Side-chain requirements of a nanobody interface with a LuxR-type domain

The site considered here, on an HTH luxR-type domain-containing protein from Streptomyces, poses a mixed chemical problem. An extended strand exposes backbone groups that need hydrogen-bond partners, while a helical surface presents hydrophobic side chains beside a histidine and acidic residues. A nanobody must accommodate all of these at once. All structures and binding changes described here are computed, and none has been checked by measurement.

Target sequence: MAVVVQEHAPDFTALTDREREVLLLLATGEQNRRLARRLGIAERTVRAHTASIVRKLALTSRFEAAIVSHLYADDIRGARG

Starting nanobody: EVQLVESGGGVVQPGGSLRLSCAASGFTFRIKVMYWYRQAAGIERELIASIISTGTTFYVDSVKGRFTISRDNSENTMYLQMNSLRAEDTGLYYCAAVTATYEGGRKEYFRYWGQGTLVTVSS

The two are predicted to dock like this:
């Protein structure tokens, strides 16, 4: 018999619109070069957004951010201004 | 009724290997993410590995390269292969799963915990 706990999504409003867009794409698991091509920006800009996302959400890595993106995708989309 | 049942724990010498299993049953909603946590004596439960429904995995640095998480969707079972075990890997290992559902027009998230399986690494 499993113990169950209700959880709430993180507060994604601390992210910019561009950071939320990048975060959603991290769930694909694609490398930064491919993400940069999809977004029409430099690879270094993808890395900067990823670092900011990880910092703002108090995560440990872009891979953890990818898990967060997958789990809370709808909440991330709903936080857009 | 929802169950998460861990198995495969035991006593092993340093450098040895163990394979943990987590069998999930009774879920009426899709499991979005499954996790392995561990808890050593006197400290809080810590996340060590995750796998999402698409197969993407995450590992904390202390286990990366030594542990491998995998999932068999046909049997709804998750595994943790643990190699090159060390004394600091000793602890109670828990499976967890997160589902999401709509209740009253709101998306709600539920985390489920197993009972844990004990891993002891000692000479």

Numbering runs sequentially along each chain and follows no antibody scheme. In the starting model, binder Y109, R111 and W113 pair through their backbones with target E7, V5 and V3. On the helical surface, binder V33, I52, F58 and V98 together cover target F63, I67, H70 and L71. Each variant is compared with the baseline, the best design up to that point.

The CDR3 swap F110Y is predicted to bind about as tightly as the baseline. Either ring rests on target V4 and Q6, and the added hydroxyl finds no hydrogen-bond partner on the target. Binder F58 gains contact with target I67, but the starting design is retained.

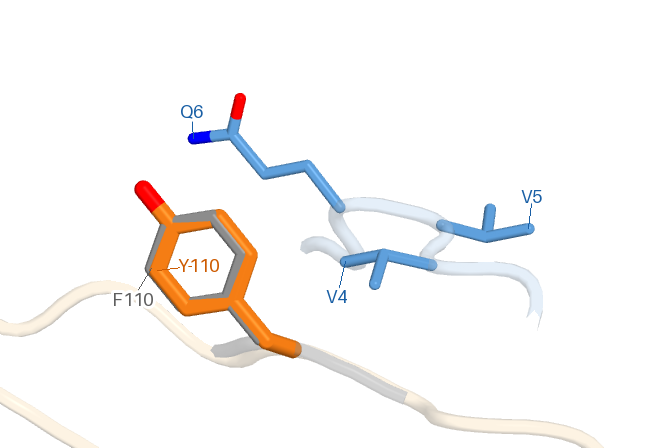
F110Y beside target V4, V5 and Q6, with the old side chain in gray, the new one in orange and target residues in blue. Each close-up shows one of several predicted models, with close polar atoms joined by dashes; only those that persist from model to model count as bonds in the text.

The predicted effect of A100R on affinity is strongly beneficial. The CDR3 alanine has no stable target contact, whereas arginine just reaches target D74. Elsewhere, binder Y35 meets target I67, and binder L47 and S50 meet target F63, although binder Y109 loses its packing on target E7 and its hold on D75. A positive charge plausibly suits this acidic edge, but so faint a contact does not fully explain so large a gain. This variant becomes the baseline.

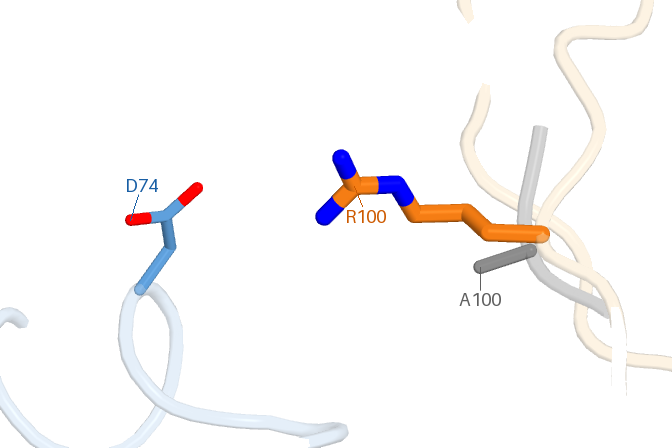
A100R beside target D74.

E108V, also in CDR3, is expected to leave affinity where it is. Glutamate only grazes target Q6, and valine packs against it. Nonpolar contact with this polar residue apparently offers little, and the swap is not kept.

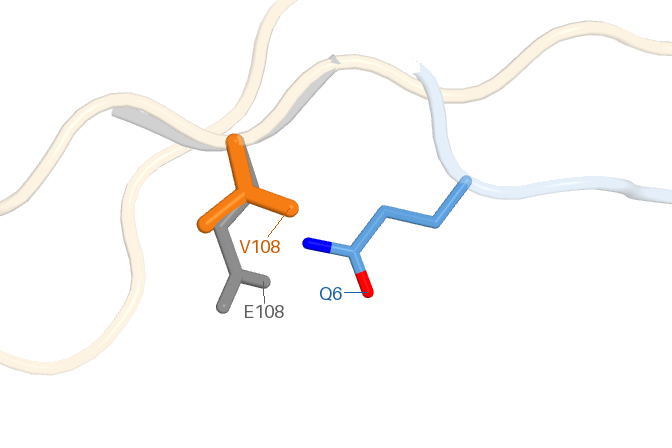
E108V beside target Q6.

Modelled affinity after Y59N is essentially unchanged. Both the ring and the small amide lie at the fringe of target F63, suggesting that this CDR2 side chain contributes little. The baseline keeps tyrosine.

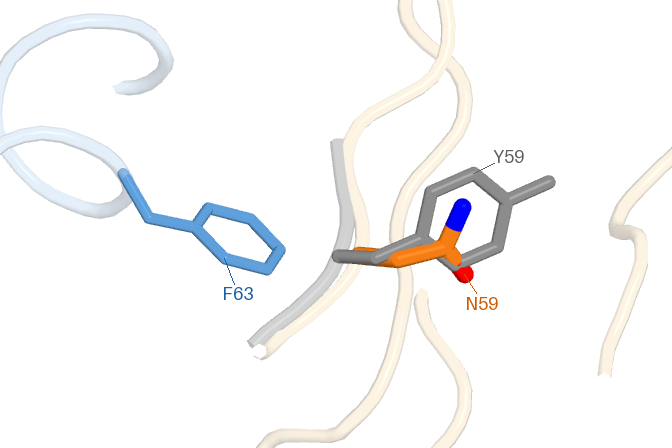
Y59N beside target F63.

With K107R, computed binding is hard to distinguish from the baseline. Lysine at this CDR3 position forms a salt bridge with target D74, while arginine lies against D74 and bridges to D75. One ion pair replaces another, which may explain the even result despite added contacts with target M1 and E7. Lysine stays.

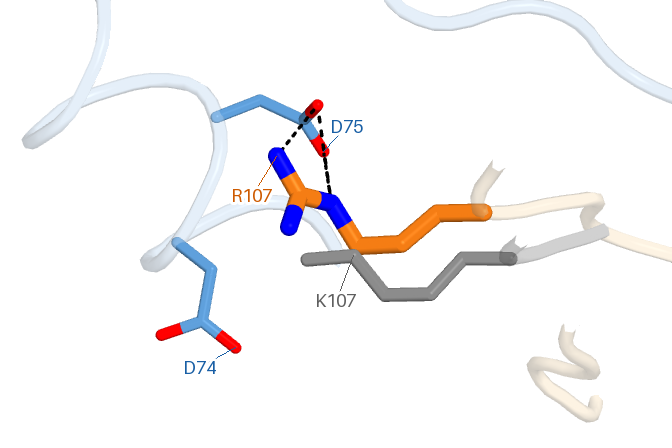
K107R beside target D74 and D75.

For Y109M, no appreciable effect on affinity is expected. Methionine preserves the backbone pairing with target E7 and the packing on L71 and Y72. It gives up tyrosine's hydrogen bond to the target L71 backbone but adds packing on E7. A flexible hydrophobic chain thus seems an adequate substitute for the ring, though it is not adopted.

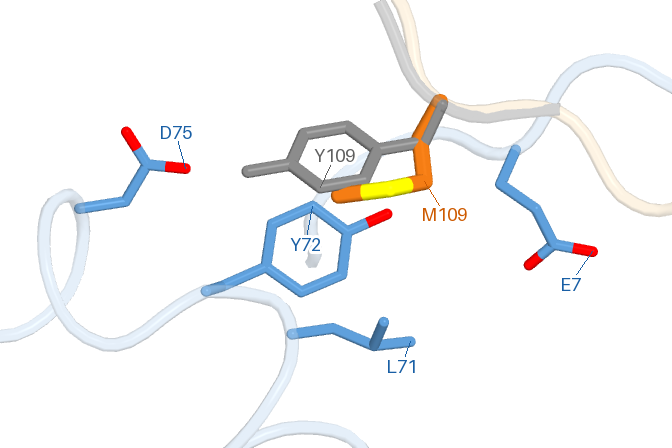
Y109M among target E7, L71, Y72 and D75.

The CDR2 swap S50F brings a large predicted loss of affinity. Serine already sits against target F63. Phenylalanine extends to target I67 as well, but binder V33 and F58 both lose their contact with that residue. The ring probably crowds a patch that its neighbours already cover, and serine is retained.

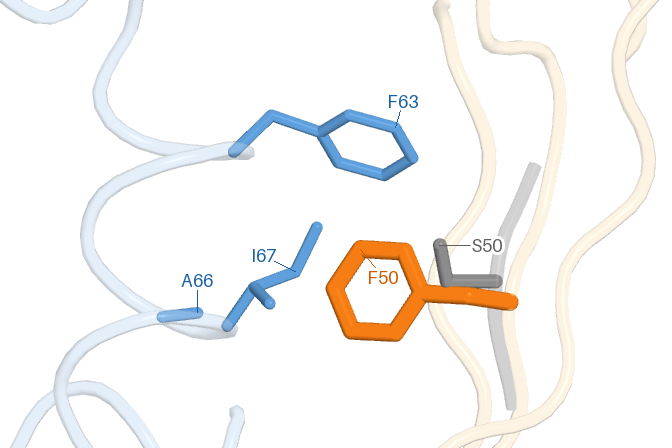
S50F against target F63, A66 and I67.

Affinity after I52L/T54S/T56R/F58L, all in CDR2, is computed to be about the same. Binder L52 adds target I67 to its contact with H70, S54 remains marginal to H70, and R56 lies on target T28 and G29, which threonine only brushed. However, binder L58 loses the phenylalanine's reach to target A27 and G29 while keeping F63, A66 and I67. Gains and losses may cancel, but this variant cannot separate them, and the baseline stands.

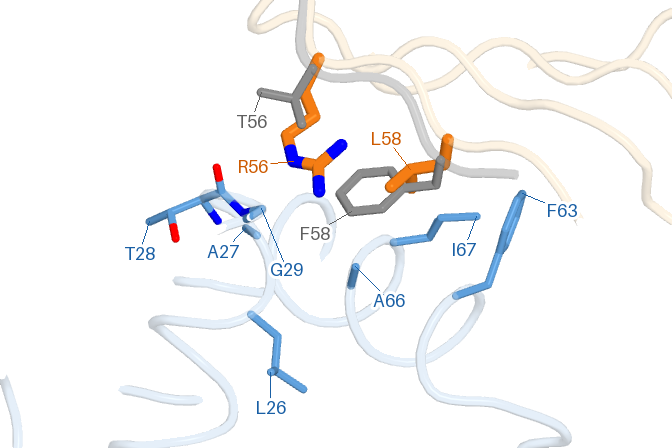
T56R and F58L with target residues including A27, T28, G29, F63, A66 and I67.

I52Y is predicted to bind far more loosely than the baseline. Tyrosine packs against target H70 as isoleucine does, yet the hydrogen bond from the binder K32 backbone to H70 disappears. Binder V33 also leaves target I67, and binder S50 leaves target F63. The bulkier ring appears to disturb the surrounding fit more than new contacts elsewhere can repay, so the swap is discarded.

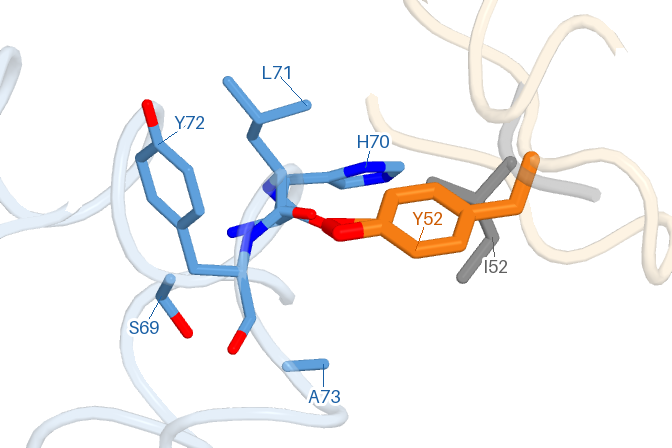
I52Y beside target S69 to A73, with the old binder superimposed on the new pose.

The modelled effect of I52W is strongly detrimental. Tryptophan spreads over target A27, A66, I67 and H70, but H70 loses its hydrogen bonds with binder K32 and S53, and binder F58 loses target A27. Both aromatic swaps here break the K32 bond, suggesting that extra hydrophobic surface cannot compensate for displacing the histidine's polar partners. The baseline is unaltered.

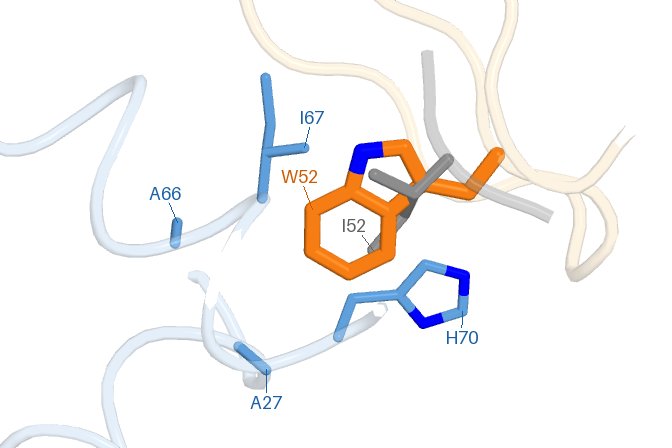
I52W among target A27, A66, I67 and H70.

Y59L is computed to be neutral for affinity. Leucine only skims target F63, as tyrosine and asparagine do, so an aliphatic side chain makes no better use of the nearby ring. It is not carried forward.

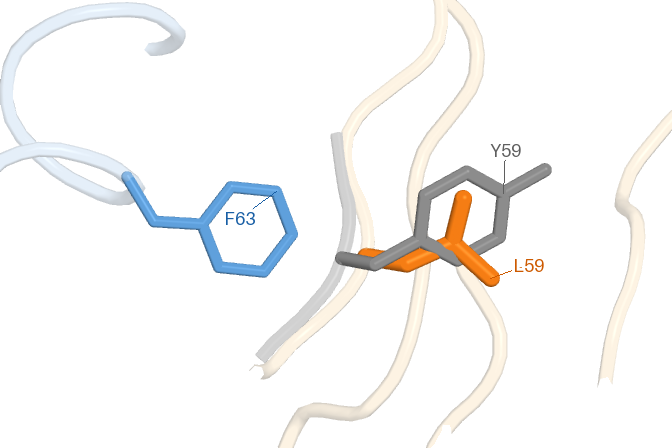
Y59L beside target F63.

Predicted affinity after R111S is reduced. Serine keeps the backbone pairing with target V5 and adds hydrogen bonds to the V5 backbone and to E7, but arginine's salt bridge with E7 is gone. A short neutral side chain seems a poorer match for this carboxylate than a long cationic one, and arginine remains in CDR3.

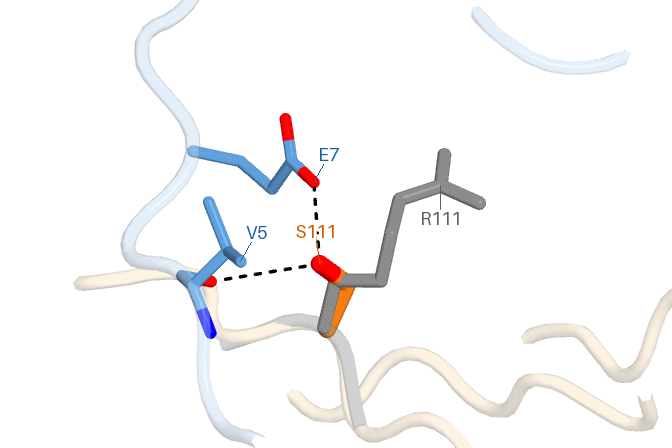
R111S beside target V5 and E7.

I52L on its own is predicted to bind more tightly than the baseline. Leucine contacts target H70 just as isoleucine does and, unlike the aromatic residues, leaves its hydrogen bonds intact. Binder Y109 regains packing on target E7, while binder F58 loses target I67. Moving the branch point away from the backbone may ease the fit, although the contacts give no clear reason. The result also suggests that the accompanying CDR2 swaps masked this benefit earlier. The variant becomes the baseline.

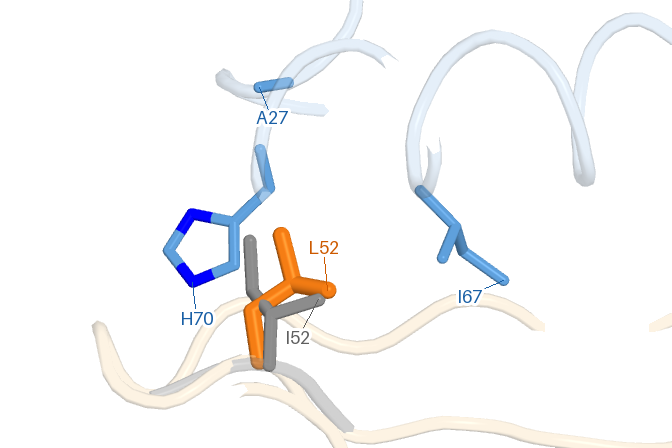
I52L beside target A27, I67 and H70.

The expected effect of R30S/Y35V/V98N/F110Y on affinity is beneficial. In CDR3, N98 retains valine's contact with target L71 and adds a hydrogen bond to target E7, while Y110 still covers target V4 and Q6. In CDR1, position 30 has no stable target contact before or after, and V35 largely withdraws from target I67. Binder E108 and Y109 gain hydrogen bonds to target Q6 and D75, respectively, and binder L47 reaches I67, though target L71 loses its packing with binder V33 and its hydrogen bond with Y109. The new amide is a plausible contributor, and F110Y alone was neutral, but no single swap can be credited. All four enter the baseline.

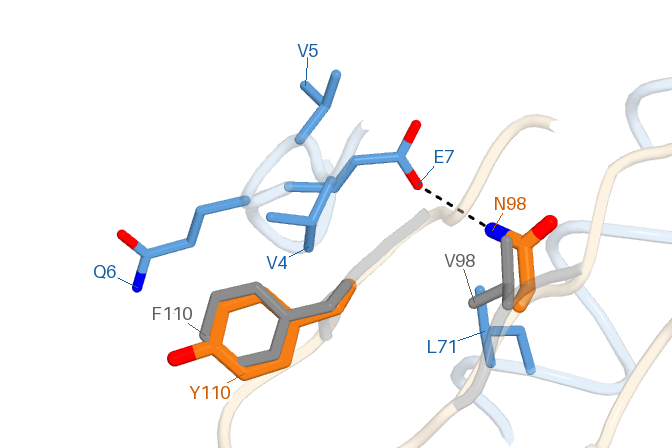
V98N and F110Y with target V4, V5, Q6, E7 and L71.

V35L/S50L/T56E/T99Y gives a predicted loss of affinity. Binder L35 and L50 both press on target I67, but position 50 gives up target F63 and binder L47 loses I67. Binder E56 meets target T28, and Y99 loses threonine's slight contact with target L71. The baseline's salt bridges from binder R100 to target D74 and from binder R111 to target E7 also disappear. Crowding around I67 would be consistent with S50F, although the cause is not isolated. None of these swaps is kept.

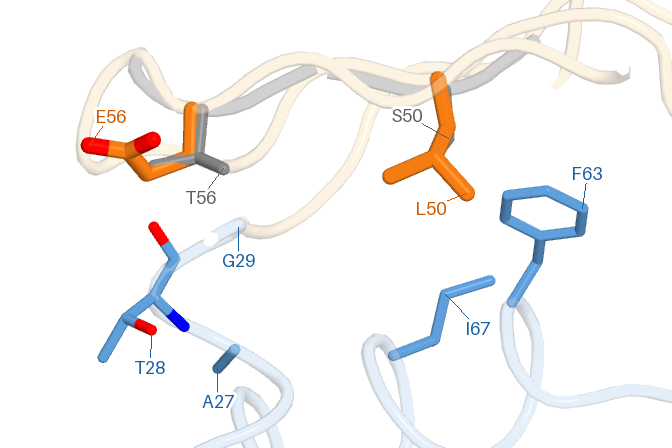
S50L and T56E with target A27, T28, G29, F63 and I67.

Computed affinity after Y59R is effectively unchanged, and the baseline is retained. Arginine stays at the margin of target F63, like every other residue tried here. Binder F58 loses target A27, and binder R111 loses its salt bridge with target E7 at no evident cost, so that bridge alone may not account for the R111S result.

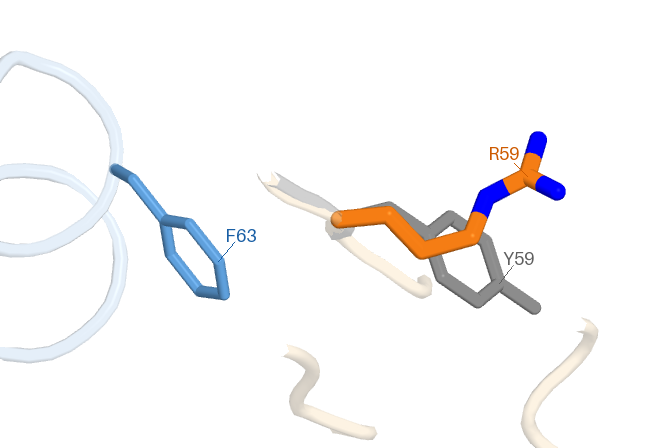
Y59R beside target F63.

The best design overall carries R30S/Y35V/I52L/V98N/A100R/F110Y. It is predicted to bind far better than the starting nanobody, and its interface is modelled with confidence.

Final nanobody: EVQLVESGGGVVQPGGSLRLSCAASGFTFSIKVMVWYRQAAGIERELIASILSTGTTFYVDSVKGRFTISRDNSENTMYLQMNSLRAEDTGLYYCAANTRTYEGGRKEYYRYWGQGTLVTVSS

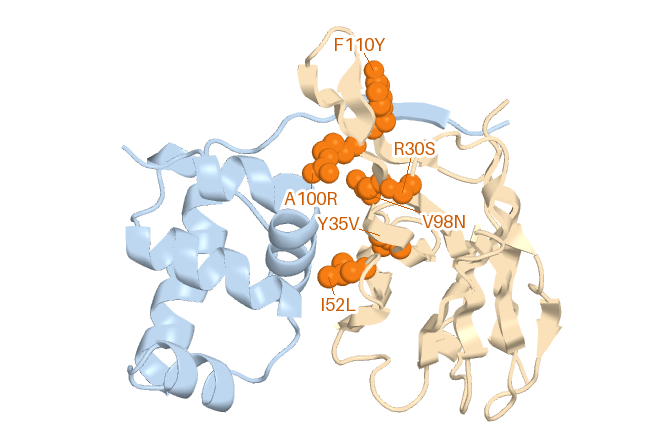
The whole final complex, with the target in pale blue, the binder in pale orange and side chains that differ from the start as orange spheres.

Along the target strand, the predictions favor a binder that pairs the backbones of positions 109, 111 and 113 with target E7, V5 and V3. Binder position 109 accepts tyrosine or methionine against target L71 and Y72, position 110 accepts phenylalanine or tyrosine over target V4 and Q6, and position 111 does better with arginine than serine. Asparagine at binder position 98 also complements target E7, though it is supported only in combination. Near target D74 and D75, the models favor positive charge, with arginine at binder position 100 and either lysine or arginine at 107.

On the hydrophobic helical surface, the predictions favor fit over bulk. This means a small residue at binder position 50 against target F63 and I67, with binder V33, L47 and F58 sharing that patch, and leucine at position 52, leaving target H70 hydrogen-bonded to binder K32 and S53. Swaps at binder position 59 offer little. The changes most clearly to avoid are aromatic side chains at positions 50 and 52, which disrupt neighbouring contacts and sharply weaken predicted binding.